The target is a nickel transport protein with this sequence: MRSLILRHYRLFLLPMLLASQPLLAHEVHIPIGKCWAEAKQIICEGGESDGHPLLDALVEVISYDEKTLFSGKLDDKSRIRFQRPDGKFYILIDAGPGQVIELDWTDIRGI

The starting minibinder is: DELPESYKDFGVMARLLEELKQKAKRALKTNPDDKKLKKMFRHLKVTLRAAREGKPREREAIYEQLVKARRFLAAQ

All structures and binding outcomes here come from computation, and none has been measured.

Problem: Rate the binder replacements R49->L/E58->Q as positive, negative, or null for predicted affinity.

Solution: Strongly negative, most likely. In the starting design, R49 on binder helix 2 forms salt bridges with target E60 and D94, while E58 on helix 3 rests against target P97. Leucine cannot pair with acids, which may explain why the variant has no reliable docked position, though either replacement could contribute. The starting design remains the parent sequence, against which variants are judged until one improves on it.

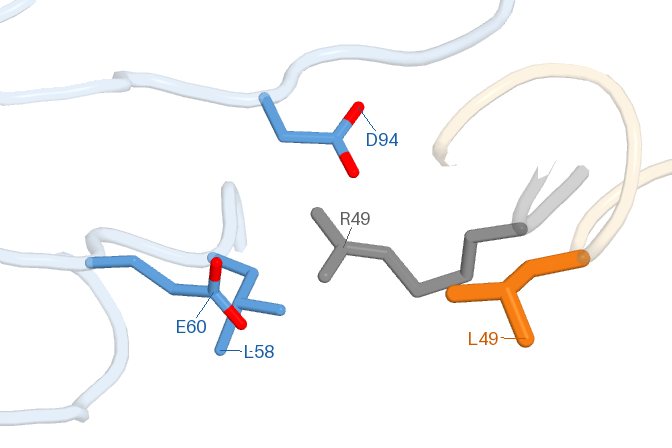
R49->L is shown near target L58, E60 and D94, with the old side chain gray, the new one orange and target residues blue. Each close-up shows one of several predicted models, with close polar atoms joined by dashes; the discussion ignores those that don't recur across predictions.

Problem: Is predicted binding lost with V46->T?

Solution: Yes, it declines sharply. Threonine touches target D94 and V100 as valine does, but binder R42 loses its salt bridge to target D104, while binder R49 gains contact with target L58. The side chains are similar in size, so partly burying a hydroxyl may be the cost.

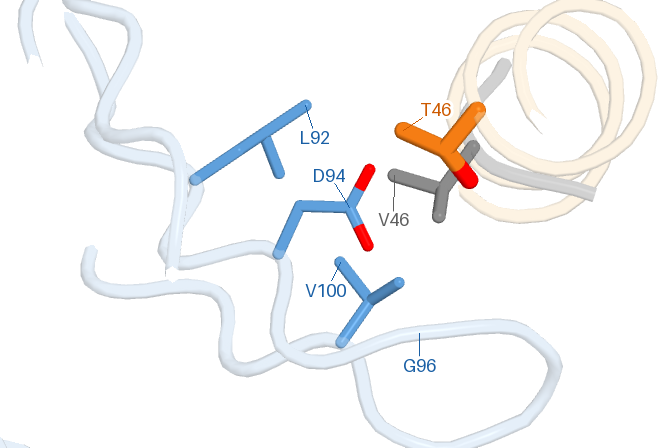
V46->T is shown with target L92, D94, G96 and V100.

Problem: Is the F41->G/R49->Q variant modelled as a weaker or stronger partner for the target?

Solution: Much weaker, it appears. No convincing complex forms. Glycine removes the ring that lies against target E66 and may loosen the helix, while glutamine lacks the charge to pair with target E60 and D94. Their effects cannot be separated here.

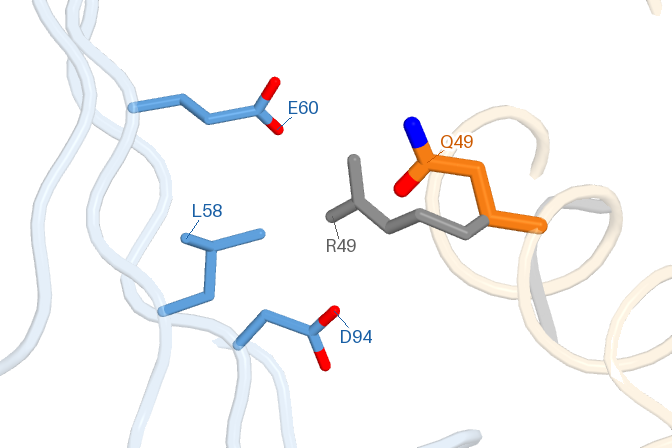
R49->Q is overlaid on the parent's pose, beside target L58, E60 and D94.

Problem: Rate R49->H as positive, negative, or null for computed affinity.

Solution: Strongly negative, most likely. This replacement alone leaves the docking uncertain. Histidine is shorter than arginine and mostly uncharged, so it probably cannot sustain the salt bridges to target E60 and D94.

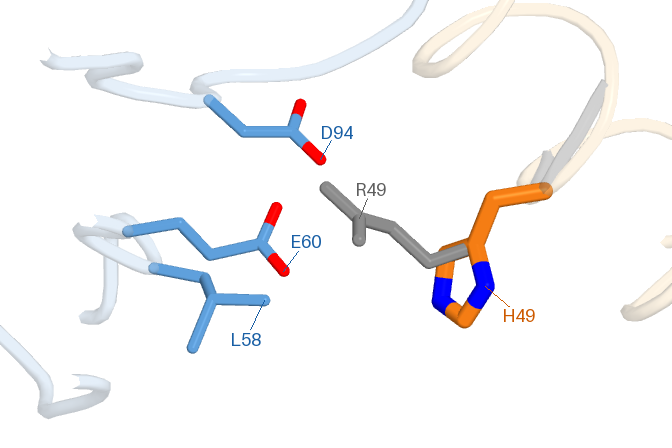
R49->H is overlaid on the parent's pose, beside target L58, E60 and D94.

Problem: Is modelled binding lost with F41->H?

Solution: Yes, it declines. Phenylalanine leans on target E66, whereas histidine finds no lasting contact. The salt bridges from binder R42 to target D104 and binder K45 to target E66 also disappear, suggesting that the larger, nonpolar ring steadies its neighbors.

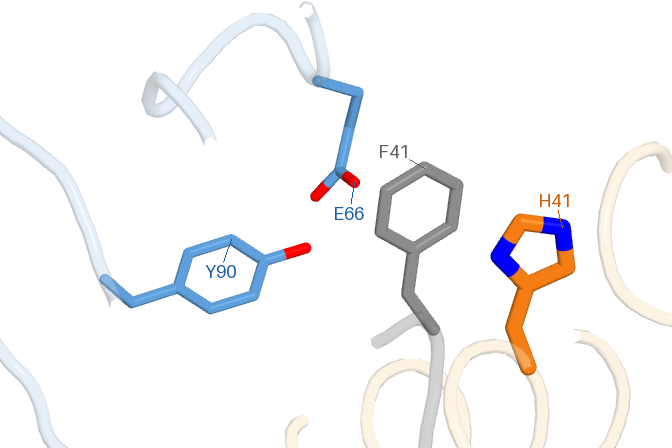
F41->H is shown with target E66 and Y90.

Problem: Is the K45->R variant predicted to be a weaker or stronger partner?

Solution: Stronger, it appears. Lysine on helix 2 pairs with target E66. Arginine instead forms a salt bridge with target E60, lies against target I62 and hydrogen-bonds to target T68. Its broad guanidinium group plausibly engages more of this surface while keeping the positive charge. K45->R joins the parent sequence.

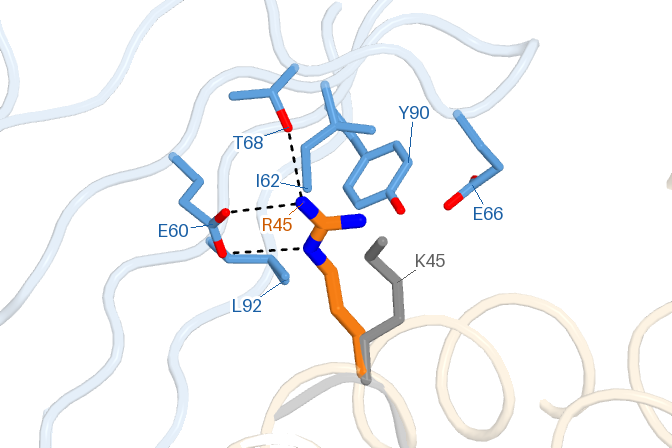
K45->R is shown with target E60, I62, E66, T68, Y90 and L92.

Problem: Rate R42->V/Q65->S as positive, negative, or null for predicted affinity.

Solution: Strongly negative, most likely. The variant cannot be placed reliably. In the parent, R42 lies along target Y90 and E102 and forms salt bridges with target E102 and D104, while binder Q65 meets target P97 and G98. Both replacements shorten the side chain and valine also drops a charge, so both may contribute.

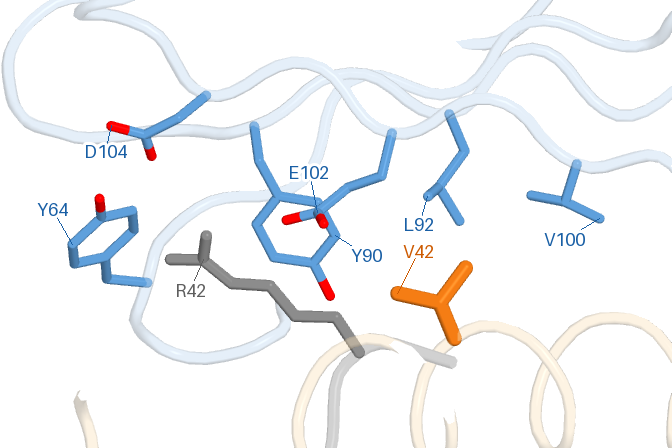
R42->V is shown with target Y64, Y90, L92, V100, E102 and D104.

Problem: Is computed binding lost with V46->Y?

Solution: Yes, it falls steeply. Tyrosine keeps valine's contacts with target D94 and V100, adds L92 and hydrogen-bonds to E60. However, the binder shifts: its F41 leaves target E66, its R42 leaves target D104 and its R45 leaves target I62. Accommodating the ring seems to cost more than the new contacts repay.

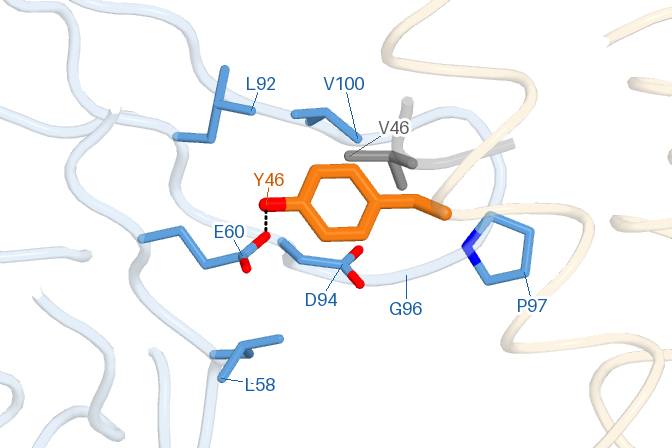
V46->Y is shown with target L58, E60, L92, D94, G96, P97 and V100.

Problem: Is the K55->R variant expected to be a weaker or stronger partner?

Solution: Apparently neither. This binder loop position has no persistent target contact with either side chain. Binder R45 picks up target L92 without evident benefit, and the replacement is not kept.

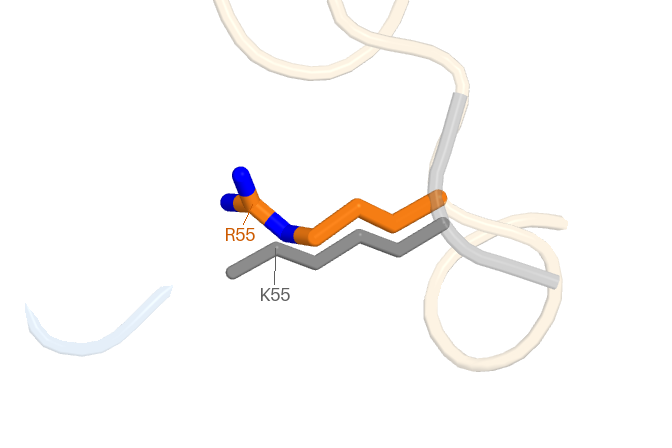
K55->R is shown with no target residue close enough to draw.

Problem: Rate R49->N/A61->V as positive, negative, or null for modelled affinity.

Solution: Strongly negative, most likely. No dependable binding arrangement emerges. Short, neutral asparagine is presumably a poor partner for target E60 and D94. Valine may also crowd target P97, where binder A61 sits, but its effect is not isolated.

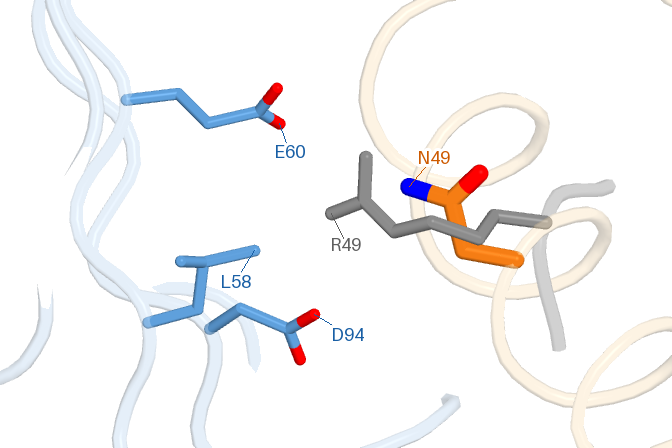
R49->N is shown with target L58, E60 and D94.

Problem: Is predicted binding lost with V46->F?

Solution: Yes, it drops greatly, and the binder no longer settles into a clear position. Phenylalanine is nonpolar like valine, so this result and that of tyrosine suggest too little room for a ring over target D94 and V100.

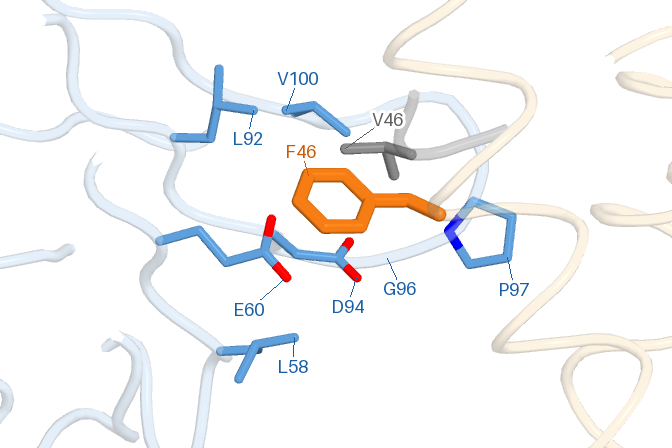
V46->F is shown with target L58, E60, L92, D94, G96, P97 and V100.

Problem: Is the K21->R/K38->I variant modelled as a weaker or stronger partner?

Solution: Stronger, it appears. On helix 1, K21 has no regular target contact, but R21 forms a salt bridge with target E66. On helix 2, I38 gives up lysine's glancing touch on target Y64, and R45 gains contact with target L92. The new salt bridge is a plausible cause, though neither replacement is tested alone. Both join the parent sequence.

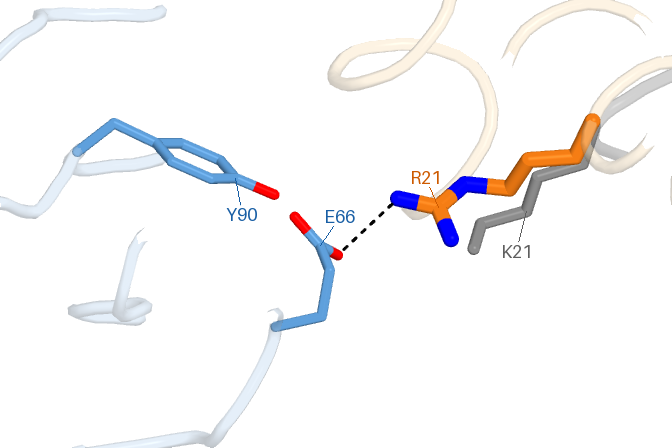
K21->R is shown with target E66 and Y90.

Problem: Rate Q65->S as positive, negative, or null for expected affinity.

Solution: Negative, most likely. Glutamine on helix 3 rests against the target loop at P97 and G98. Serine only grazes that loop, probably because it is too short.

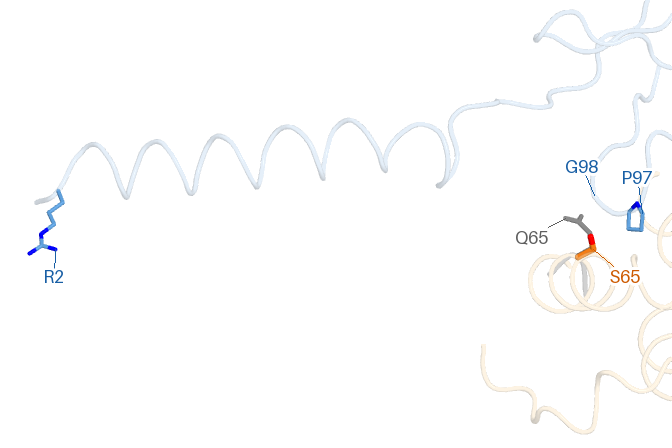
Q65->S is shown with target R2, P97 and G98.

Problem: Is modelled binding lost with L17->A/E58->Q?

Solution: No, it's preserved. Position 17 on helix 1 makes no sustained target contact before or after, and binder Q58 meets target P97 as glutamate does. Neither replacement is carried forward.

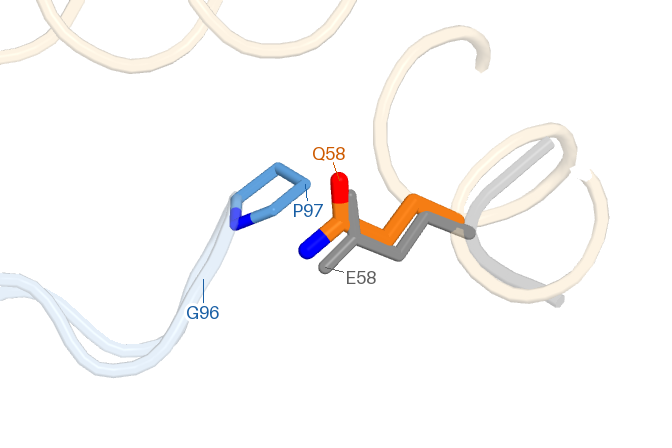
E58->Q, from the paired variant, is shown with target G96 and P97.

Problem: Is the variant with E58->Q alone predicted to be a weaker or stronger partner?

Solution: Apparently neither. Contact with target P97 persists, so the charge seems dispensable. This points to R49->L as the likely source of the loss with R49->L/E58->Q. The parent sequence keeps E58.

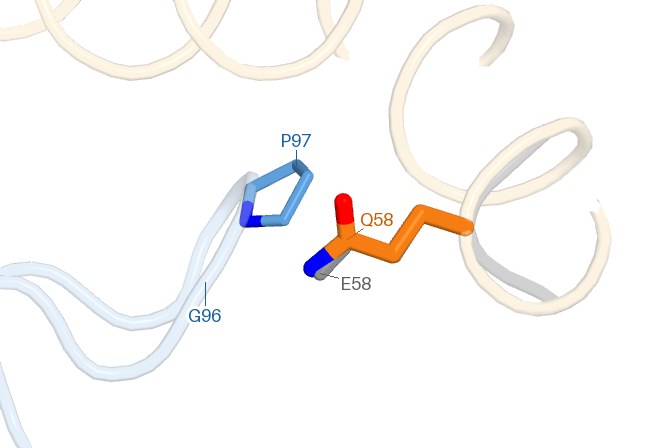
E58->Q is shown with target G96 and P97.

Problem: Rate E18->K as positive, negative, or null for computed affinity.

Solution: Null, most likely. Neither side chain at this helix 1 position steadily engages the target. Added positive charge without a partner seems to offer little, and E18 stays.

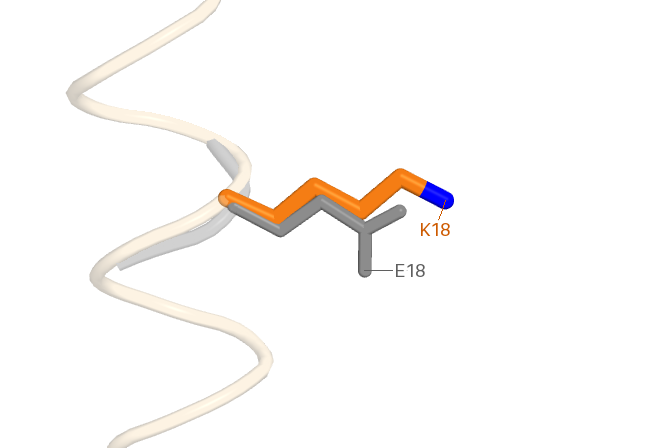
E18->K is shown with no target residue near enough to draw.

Problem: Is predicted binding lost with R49->V/A50->V?

Solution: Yes, it declines severely, leaving no trustworthy docked structure. Valine cannot reproduce arginine's salt bridges to target E60 and D94, consistent with the other losses at binder position 49. Whether enlarging binder A50 against target P97 adds harm is unresolved.

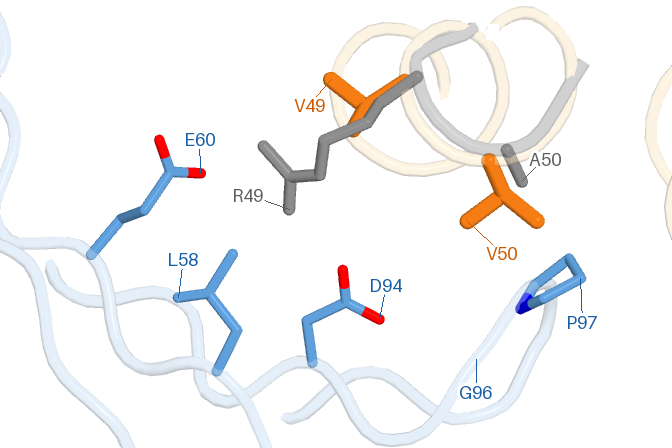
R49->V/A50->V is overlaid on the parent's pose, beside target L58, E60, D94, G96 and P97.

Problem: Is the R45->I/E58->Q variant expected to be a weaker or stronger partner?

Solution: Weaker, it appears. In the current parent, R45 pairs with target E60 and E66, touches target I62 and L92, and hydrogen-bonds to target T68. Isoleucine retains only L92, and a new contact between binder R49 and target L58 does not compensate. Since E58->Q preserves contact with target P97 and is neutral alone, R45->I is the probable cause.

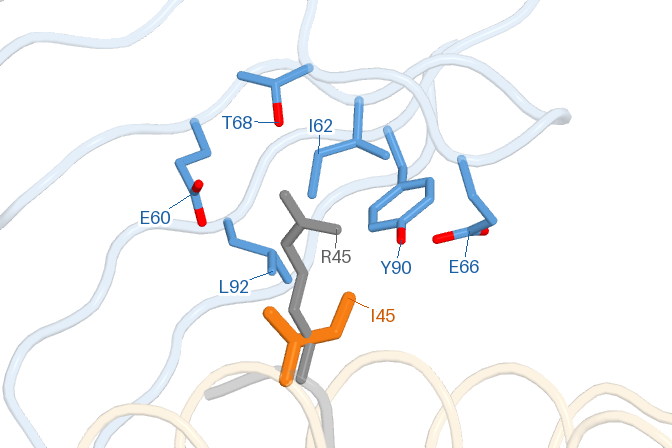
R45->I is shown with target E60, I62, E66, T68, Y90 and L92.

Problem: Rate Q65->N as positive, negative, or null for predicted affinity.

Solution: Negative, most likely. Asparagine keeps the amide but is a carbon shorter, and it merely brushes target P97 and G98, where glutamine sits snugly. As with serine, reach seems to be what is missing.

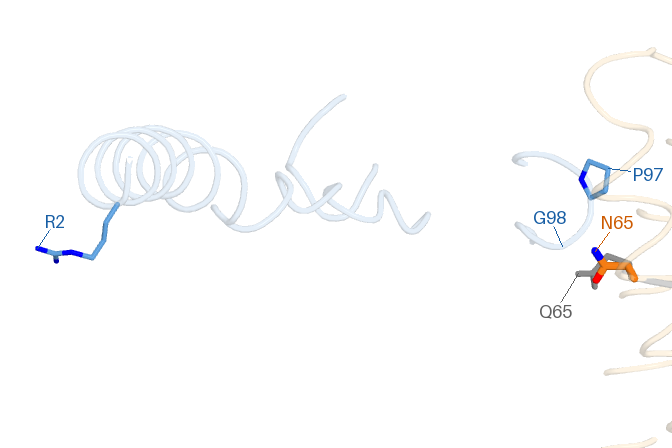
Q65->N is shown with target R2, P97 and G98.

The best design overall carries K21->R/K38->I/K45->R and is predicted to bind far better than the start, with a confidently modelled interface. Its sequence is: DELPESYKDFGVMARLLEELRQKAKRALKTNPDDKKLIKMFRHLRVTLRAAREGKPREREAIYEQLVKARRFLAAQ

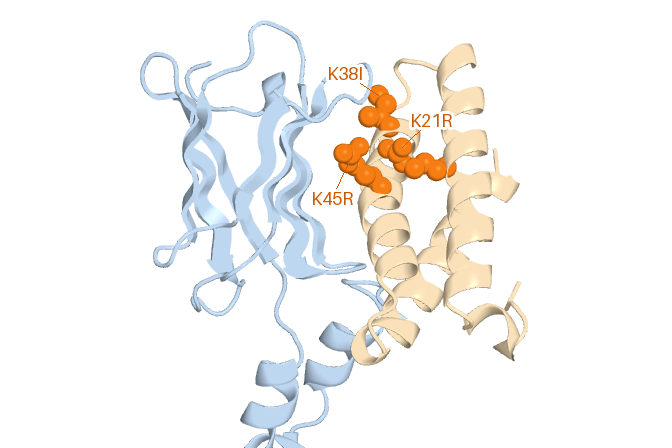
The final complex shows the target in pale blue and the binder in pale orange, with side chains that differ from the start as orange spheres.

Against this target, the predictions favor arginines placed to meet its acidic side chains. Helix 2 carries most of the interface: binder R49 pairs with target E60 and D94, binder R45 with target E60 and E66, and binder R42 with target E102 and D104. Binder R21 reaches target E66 from helix 1. The evidence is most direct for binder positions 45 and 49, since 21 and 42 change only alongside other residues.

Among these charges, the predictions favor a small, nonpolar valine at binder position 46 and phenylalanine at 41. The target's P97 and G98 loop is covered by binder A50, E58, A61, I62 and Q65, where position 65 seems to need glutamine's length and 58 accepts glutamate or glutamine. The changes to avoid are replacing the binder's interface arginines, putting a hydroxyl or an aromatic ring at 46, using histidine at 41, and shortening the side chain at 65.